# Fitting a nanobody loop to a helical face of a DUF5615 protein

How can one loop cover oily side chains while accommodating the charges beside them? Burying hydrocarbon is generally favorable, but taking water away from a charged group is costly unless a partner replaces it. A mostly helical face of our target, a DUF5615 domain-containing protein from Sulfolobaceae, poses this problem.

Target sequence: MIPIIFDLSLKGFYKWCKKRLEYLGFEPMVTPYRYDYQIMIYAELINGIVVTTDKDFLKFKRAVVLKNDKYEKMYVRMLKEIHRILEA

Starting nanobody (VHH): QVQLQESGGGLVQAGGSLRLSCAASGHTSSVNVMGWFRQAPGKEREFVGAINLRDGSTSYADSVKDRFTISRDNAKNTVYLEMNNLKPEDTAVYYCAAYNLPFWGPGEEILYDYWGQGTQVTVSS

The predicted pose of the binder on its target:
């Protein structure tokens, strides 16, 4: 199961999509770390994908950067980005 | 850039059978899931069933299990919905729908990128 690591600002979205992601075979979690480098180091250690709204993460290969929107739209976009990352 | 065209709708008596077809055209090689939704007057659209085009597995709503069957003809890019033992409660507009994502979430309407225009099924008592 691939870990999907949500930053702290996305706790609400995480709760909304947790069971949906588990149904698709992912392992959703919220990171305890606040700093970009800590989050990405942790993600690398567990072969996870980071989900955040922080554009500073655009420089990382295994990060999904979302715009705040309705949860349904964010979810579909997140899945498309996860698929793109896994194909690489 | 995928177009879906339903056919086979109509009027049928309760207890009868009907087969709906959904022909896909355009960039069909990118489609991973095809399915059926329905909307009765005054109700929200609901999932009926879907087929995973990669492995042939199917999923159905509880209300239609054992009465409805989904199959496909890969040579014609067509998916079928065989409806048996029809009831007045099955009266609805039936929509064919499809999505590209390779994840199996067939009941999640928000995943579906492409929709047909719908075909009316009316079951008289």
């Amino acid at each position: 199961m691939i870990p999907i690591i949500f930053d702290l600002s996305l706790k609400g979205f995480y709760k909304w999509c947790k069971k949906r992601l588990e149904y698709l075979g992912f392992e959703p979690m919220v990171t305890p770390y606040r700093y970009d480098y800590q989050i990405m180091i942790y993600a690398e250690l567990i072969n996870g994908i980071v989900v955040t709204t922080d554009k500073d993460f655009l420089k990382f290969k295994r990060a999904v950067v979302l715009k705040n929107d309705k949860y349904e739209k964010m979810y579909v976009r997140m899945l498309k980005e996860i698929h793109r990352i896994l194909e690489a | 850039q995928v177009q879906l065209q339903e056919s086979g709708g109509g009027l049928v008596q309760a207890g009868g059978s009907l087969r709906l077809s959904c022909a896909a055209s355009g960039h069909t090689s990118s489609v991973n899931v095809m399915g059926w939704f329905r909307q009765a007057p005054g109700k929200e659209r609901e999932f009926v069933g879907a087929i995973n085009l990669r492995d042939g597995s199917t999923s159905y709503a509880d209300s239609v299990k054992d009465r409805f069957t989904i199959s496909r003809d890969n040579a014609k890019n067509t998916v079928y919905l065989e409806m048996n033992n029809l009831k007045p409660e099955d009266t609805a507009v039936y929509y064919c729908a499809a999505y590209n994502l390779p994840f199996w979430g067939p009941g999640e309407e928000i995943l579906y990128d492409y929709w047909g225009q719908g075909t009316q099924v009316t079951v008289s008592s």

All structures and binding outcomes here come from computation, not measurement. Numbering is sequential along each chain, rather than by an antibody scheme. Positions 100 to 113 belong to the binder's CDR3 loop, and every lower number mentioned belongs to the target. Each mutant is compared with the parent, the best design so far.

## 1. p.Pro102Met

What is the binding outcome of p.Pro102Met?

Prediction: A large improvement. The binder's proline rests against target His83. Methionine keeps that contact, reaches Leu86 and Glu87, and hydrogen-bonds to His83 through its backbone. Binder Phe103 also gains contact with Ile82 and Leu86. A longer side chain and a freer backbone may both help. This mutant becomes the parent.

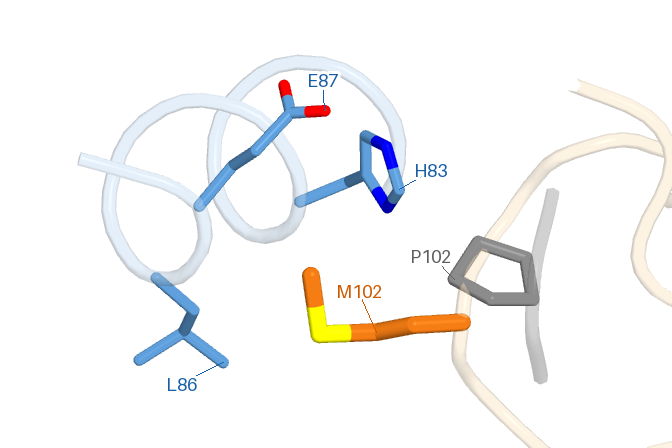
p.Pro102Met beside target His83, Leu86 and Glu87, with the old side chain gray, the new one orange and target residues blue. Here and below, any dashes link polar atoms that lie close in one sampled model; the description keeps to bonds found in a majority of the models.

## 2. p.Gly105Ala/p.Asp113Trp

Does p.Gly105Ala/p.Asp113Trp improve, impair or maintain binding?

Prediction: It likely impairs binding severely. In the parent, Gly105 grazes target Tyr23 and Leu24, and Asp113 forms a salt bridge with Lys80. Tryptophan removes that charge pairing and alanine restricts the backbone, but the mutant cannot be placed reliably, and either could be responsible.

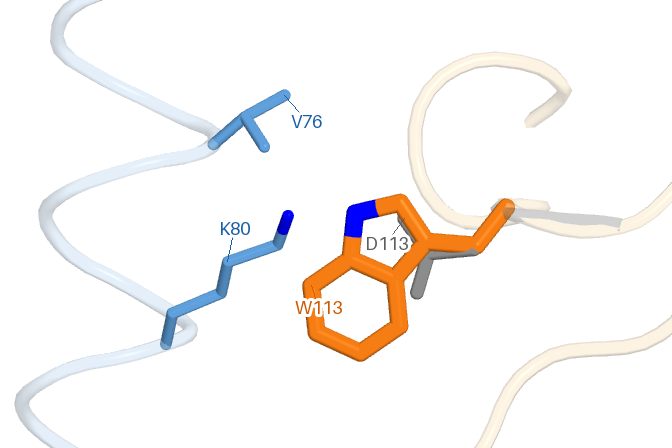
p.Asp113Trp overlaid on the parent's pose, near target Val76 and Lys80.

## 3. p.Met102Ser/p.Ile110Ala

Is p.Met102Ser/p.Ile110Ala predicted to bind more strongly?

Prediction: No, it appears to bind far more weakly. Both substitutions shorten nonpolar side chains, Met102 against target His83, Leu86 and Glu87, and Ile110 against Tyr75 and Val76. No dependable complex emerges, plausibly because both patches lose their cover.

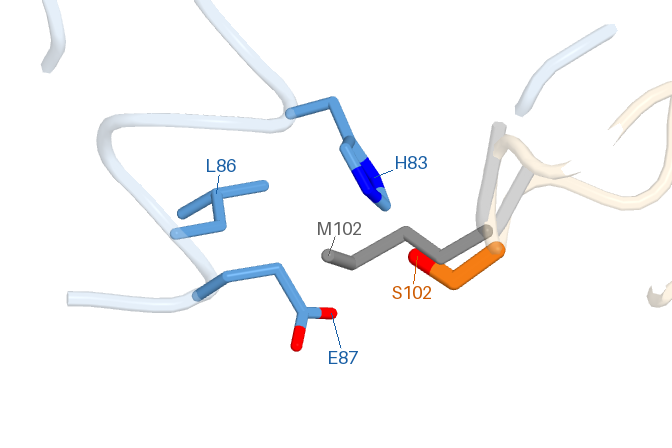
p.Met102Ser with target His83, Leu86 and Glu87.

## 4. p.Phe103Tyr/p.Gly107Asn

Does p.Phe103Tyr/p.Gly107Asn make the binder stick better?

Prediction: No, binding becomes much worse. Binder Phe103 sits among target Leu24, Phe26, Leu79, Ile82, His83 and Leu86, a largely oily setting that may not suit a hydroxyl. Asparagine could also disturb the loop where Gly107 skims Tyr23. The mutant's placement is uncertain.

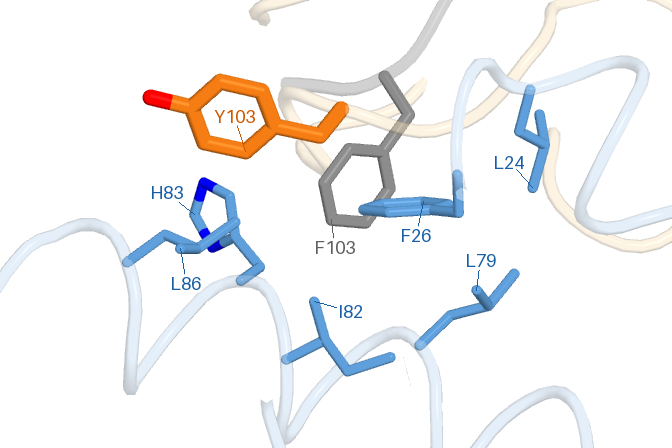
p.Phe103Tyr among target Leu24, Phe26, Leu79, Ile82, His83 and Leu86.

## 5. p.Met102Ser

How does binding shift, if at all, with p.Met102Ser alone?

Prediction: It shifts downward. Serine keeps the backbone hydrogen bond to target His83 and adds another, but methionine's packing disappears, and binder Phe103 loses Leu86. The added polar bond apparently cannot repay the lost surface contact.

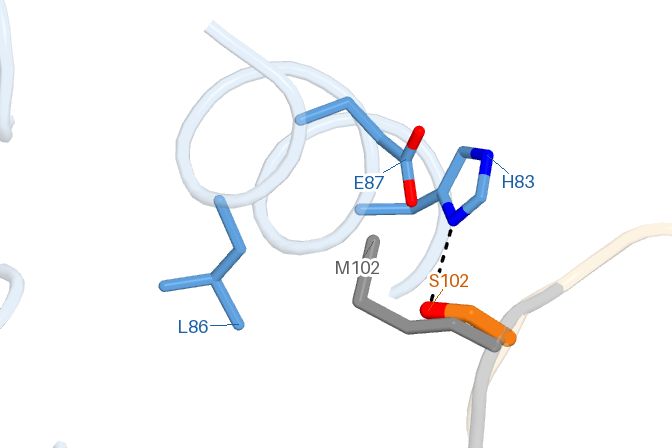
p.Met102Ser beside target His83, Leu86 and Glu87.

## 6. p.Pro106Gly

What does p.Pro106Gly do to binding?

Prediction: A large reduction. Binder Pro106 only brushes target Tyr23, and the mutant has no trustworthy bound structure, so contacts do not explain the loss. Proline's rigid ring may hold a loop shape that flexible glycine cannot.

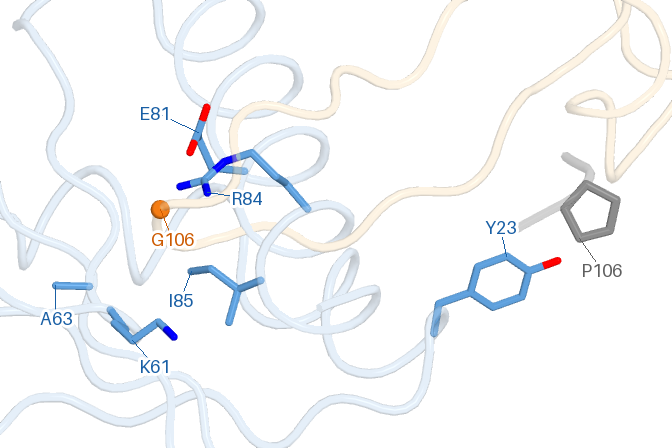
p.Pro106Gly overlaid on the parent's pose, with target residues including Tyr23.

## 7. p.Leu101Gln/p.Leu111Phe

Would you expect p.Leu101Gln/p.Leu111Phe to improve, impair or maintain binding?

Prediction: It likely impairs binding greatly. Binder Leu101 lies against target Leu79, Lys80 and His83, while Leu111 just reaches Tyr75 and Leu79. Glutamine may be too polar or phenylalanine too bulky, and no clear binding mode emerges.

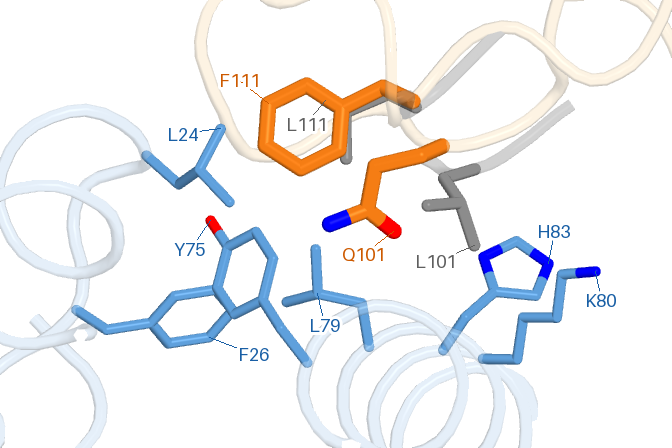
p.Leu101Gln/p.Leu111Phe on the parent's pose, near target Tyr75, Leu79, Lys80 and His83.

## 8. p.Glu108Lys

Is p.Glu108Lys expected to bind more strongly?

Prediction: No, it appears much weaker. Binder Glu108, paired with target Arg20 in the starting design, now leans on Tyr23 and hydrogen-bonds to Tyr75 in the parent. Lysine's position is unresolved, but its charged amine cannot accept a hydrogen bond and may be repelled by Arg20.

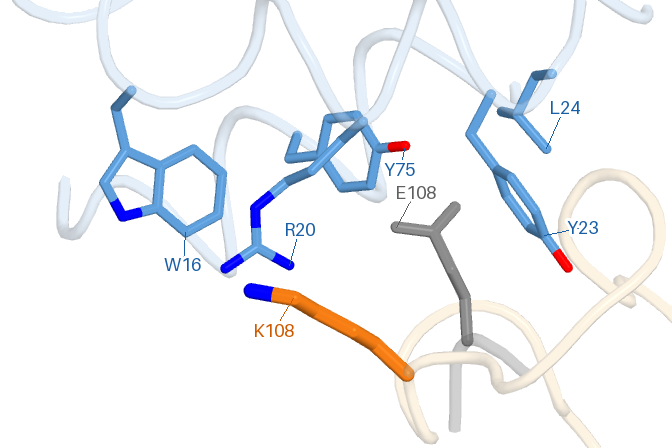
p.Glu108Lys on the parent's pose, near target Arg20, Tyr23 and Tyr75.

## 9. p.Met102Thr

Does p.Met102Thr help the binder stick?

Prediction: No, it makes binding worse. Threonine still touches target His83, but loses Leu86, Glu87 and the backbone hydrogen bond. Together with proline and serine, it suggests that this position benefits from reach.

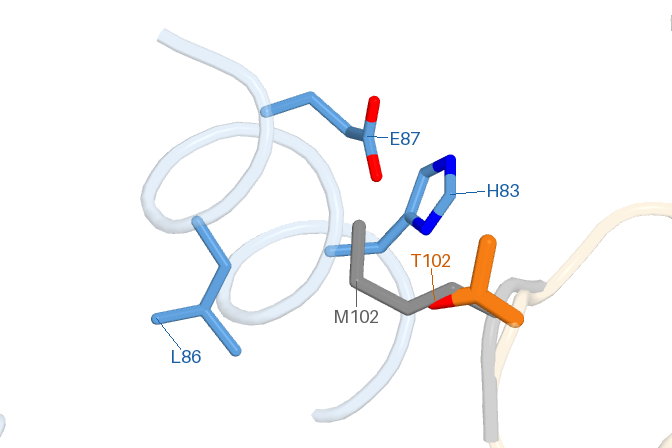
p.Met102Thr beside target His83, Leu86 and Glu87.

## 10. p.Gly107Ser/p.Ile110Pro

Which way, if any, does p.Gly107Ser/p.Ile110Pro shift binding?

Prediction: Sharply downward. No convincing complex is found. Proline may bend the backbone where Ile110 meets target Tyr75 and Val76, or serine may hinder a turn that glycine permits near Tyr23.

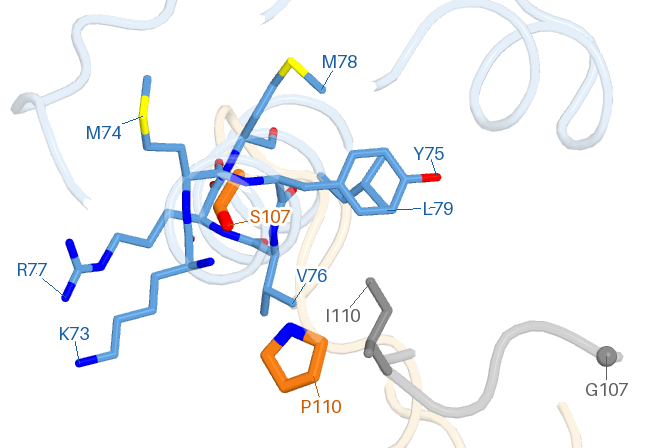
p.Gly107Ser/p.Ile110Pro on the parent's pose, with target Tyr75, Val76 and their neighbors.

## 11. p.Gly107Ala/p.Leu111Gln

What is the outcome for binding of p.Gly107Ala/p.Leu111Gln?

Prediction: A large reduction. The parent's light contacts, Gly107 with target Tyr23 and Leu111 with Tyr75 and Leu79, explain little, and the mutant's are uncertain. Loop shape may matter, though neither position is tested alone.

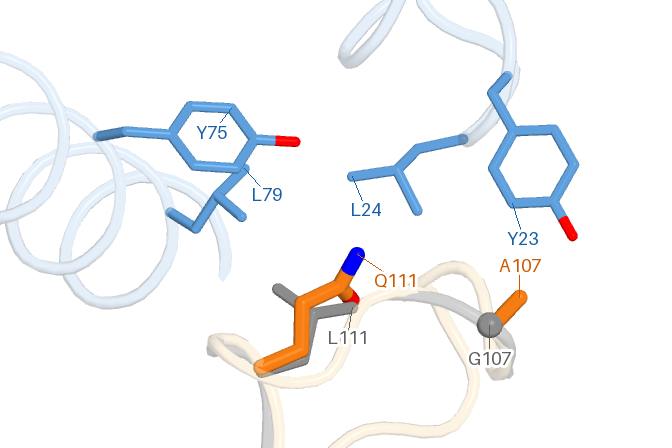
p.Gly107Ala/p.Leu111Gln on the parent's pose, near target Tyr23, Tyr75 and Leu79.

## 12. p.Phe103Val/p.Ile110Phe

Will p.Phe103Val/p.Ile110Phe improve, impair or maintain binding?

Prediction: It likely impairs binding heavily. Valine may underfill the target patch around Leu24, Phe26 and Leu79, while phenylalanine may crowd Tyr75 and Val76. The geometry is unsettled, but staying hydrophobic does not seem sufficient.

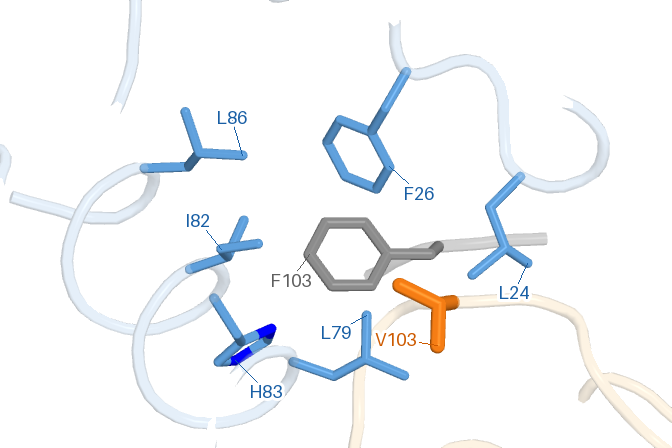
p.Phe103Val among target Leu24, Phe26, Leu79 and Ile82.

## 13. p.Leu101Phe

Is p.Leu101Phe predicted to bind more tightly?

Prediction: No, it appears far weaker. Leucine fits against target Leu79, Lys80 and His83, whereas the mutant finds no reliable fit. A broad, rigid ring is probably the wrong shape for this space.

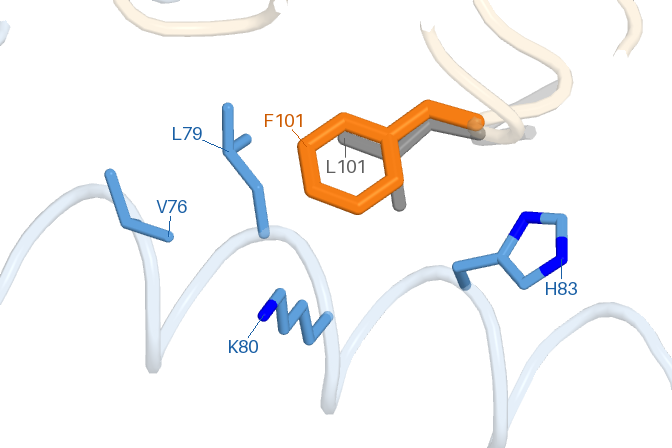
p.Leu101Phe beside target Val76, Leu79, Lys80 and His83.

## 14. p.Ile110Asp

Does p.Ile110Asp give the binder a better hold?

Prediction: No, a much worse one. Isoleucine covers target Tyr75 and Val76 with hydrocarbon. Aspartate cannot be located with confidence, but burying its charge there would presumably be costly.

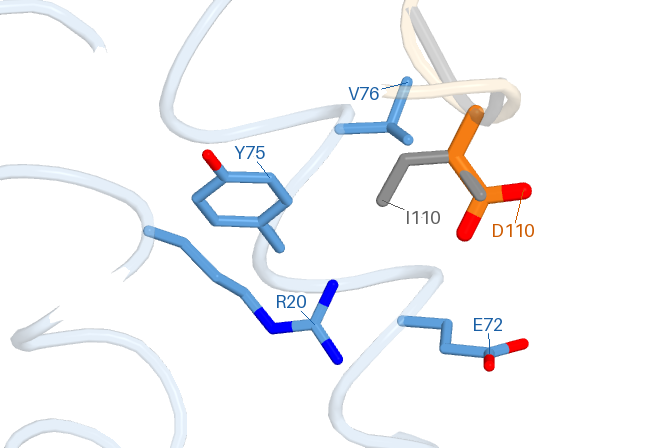
p.Ile110Asp on the parent's pose, near target Arg20, Glu72, Tyr75 and Val76.

## 15. p.Glu108Gln/p.Ile110Leu

How does binding shift, if at all, with p.Glu108Gln/p.Ile110Leu?

Prediction: It shifts upward. Gln108 gives up packing against target Tyr23, keeps the Tyr75 hydrogen bond and adds one to the backbone of Arg20. Unlike glutamate, its amide can donate as well as accept. Leu110 retains Val76 and trades Tyr75 for Glu72, while binder Leu111 settles onto Leu79. Either substitution could drive the gain, and both pass into the new parent.

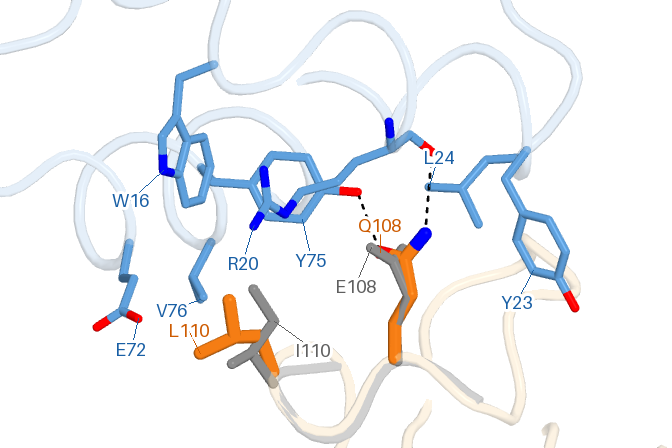
p.Glu108Gln/p.Ile110Leu with target Arg20, Tyr23, Glu72, Tyr75 and Val76.

## 16. p.Asn100Thr/p.Asp113Glu

What happens to binding with p.Asn100Thr/p.Asp113Glu?

Prediction: An improvement. Threonine, like asparagine, scarcely meets target His83, and the salt bridge from Asp113 to Lys80 gives way to a glancing contact from glutamate. These contacts do not account for the gain. Both substitutions are carried into the new parent.

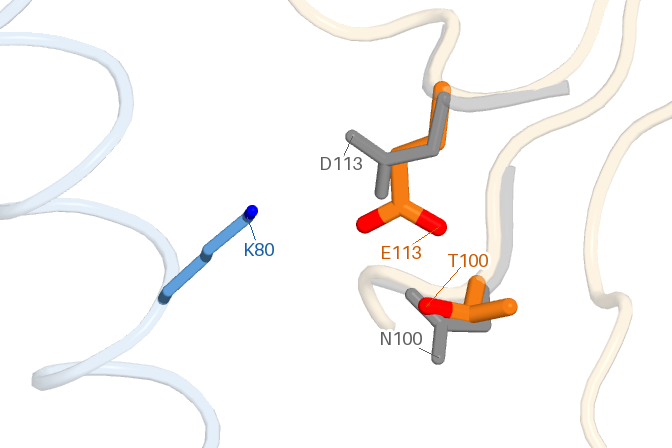
p.Asn100Thr/p.Asp113Glu with target Lys80.

## 17. p.Pro106Ser/p.Leu110Phe

Does p.Pro106Ser/p.Leu110Phe improve, impair or maintain binding?

Prediction: It likely impairs binding severely. Serine may loosen the loop near target Tyr23, and phenylalanine may be too large where Leu110 meets Glu72 and Val76. Both ideas echo earlier mutants, though no dependable structure supports them.

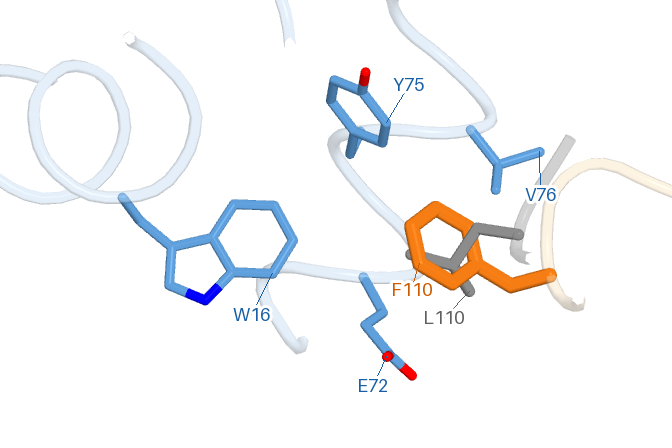
p.Leu110Phe beside target Trp16, Glu72, Tyr75 and Val76.

## 18. p.Leu101Phe/p.Trp104Arg

Is p.Leu101Phe/p.Trp104Arg expected to bind more strongly?

Prediction: No, it appears much weaker. Its bound arrangement is unclear. Phenylalanine alone already fares poorly beside target Leu79, Lys80 and His83, so we learn little about replacing Trp104, which lightly touches Tyr23 and Leu24.

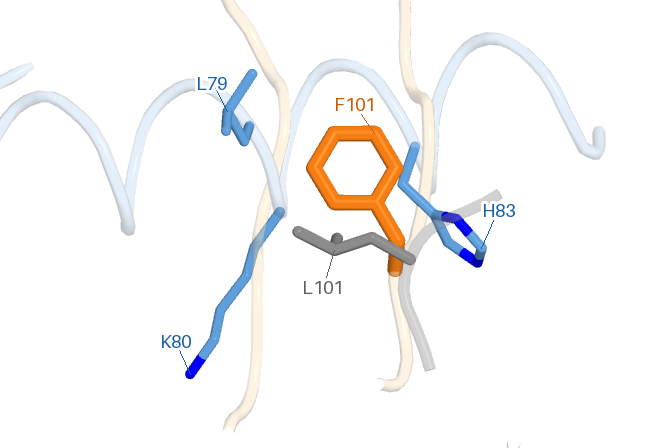
p.Leu101Phe on the parent's pose, near target Leu79, Lys80 and His83.

## 19. p.Phe103Ser/p.Leu110Val

Does p.Phe103Ser/p.Leu110Val make the binder stick better?

Prediction: No, binding becomes far worse. Serine removes the ring that covers target Leu24, Phe26, Leu79, Ile82 and His83, and valine shortens the reach toward Glu72 and Val76. Lost packing plausibly explains why no credible complex emerges.

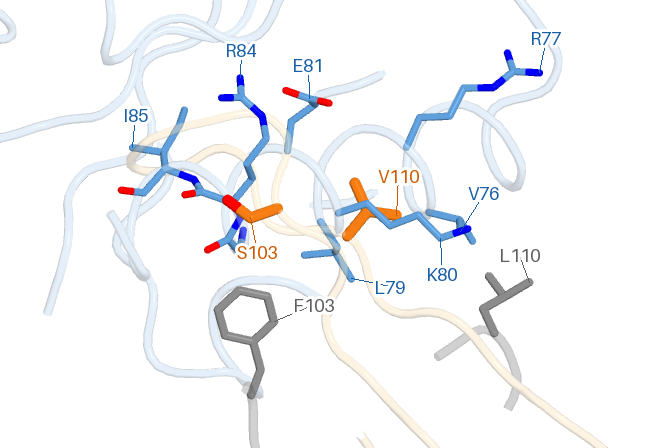
p.Phe103Ser/p.Leu110Val on the parent's pose, near target Val76, Leu79 and His83.

## What this target wants

The best design is mutant 16, which carries p.Asn100Thr/p.Pro102Met/p.Glu108Gln/p.Ile110Leu/p.Asp113Glu. It is predicted to bind far better than the starting nanobody, with a confidently modelled interface.

Final sequence: QVQLQESGGGLVQAGGSLRLSCAASGHTSSVNVMGWFRQAPGKEREFVGAINLRDGSTSYADSVKDRFTISRDNAKNTVYLEMNNLKPEDTAVYYCAAYTLMFWGPGQELLYEYWGQGTQVTVSS

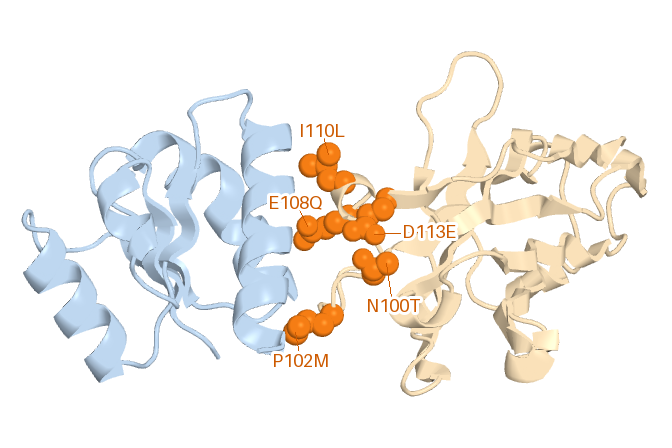
The final complex, with the target pale blue, the binder pale orange and the substituted side chains as orange spheres.

The predictions favor a nonpolar run in the binder: leucine at 101 against target Leu79, Lys80 and His83, a long methionine at 102 reaching Leu86 and Glu87, and phenylalanine at 103 on the patch around Leu24, Phe26 and Ile82. Further along, they favor glutamine at 108, bonding to Tyr75 and the Arg20 backbone, together with leucine at 110 on Glu72 and Val76, while Leu111 covers Leu79. Thr100 and Glu113 are favored as a pair, for unclear reasons.

They disfavor short side chains at 102, phenylalanine at 101, lysine at 108, aspartate at 110 and glycine at 106. Keeping Phe103, Gly105 and Gly107 also looks prudent, although that evidence comes only from paired substitutions.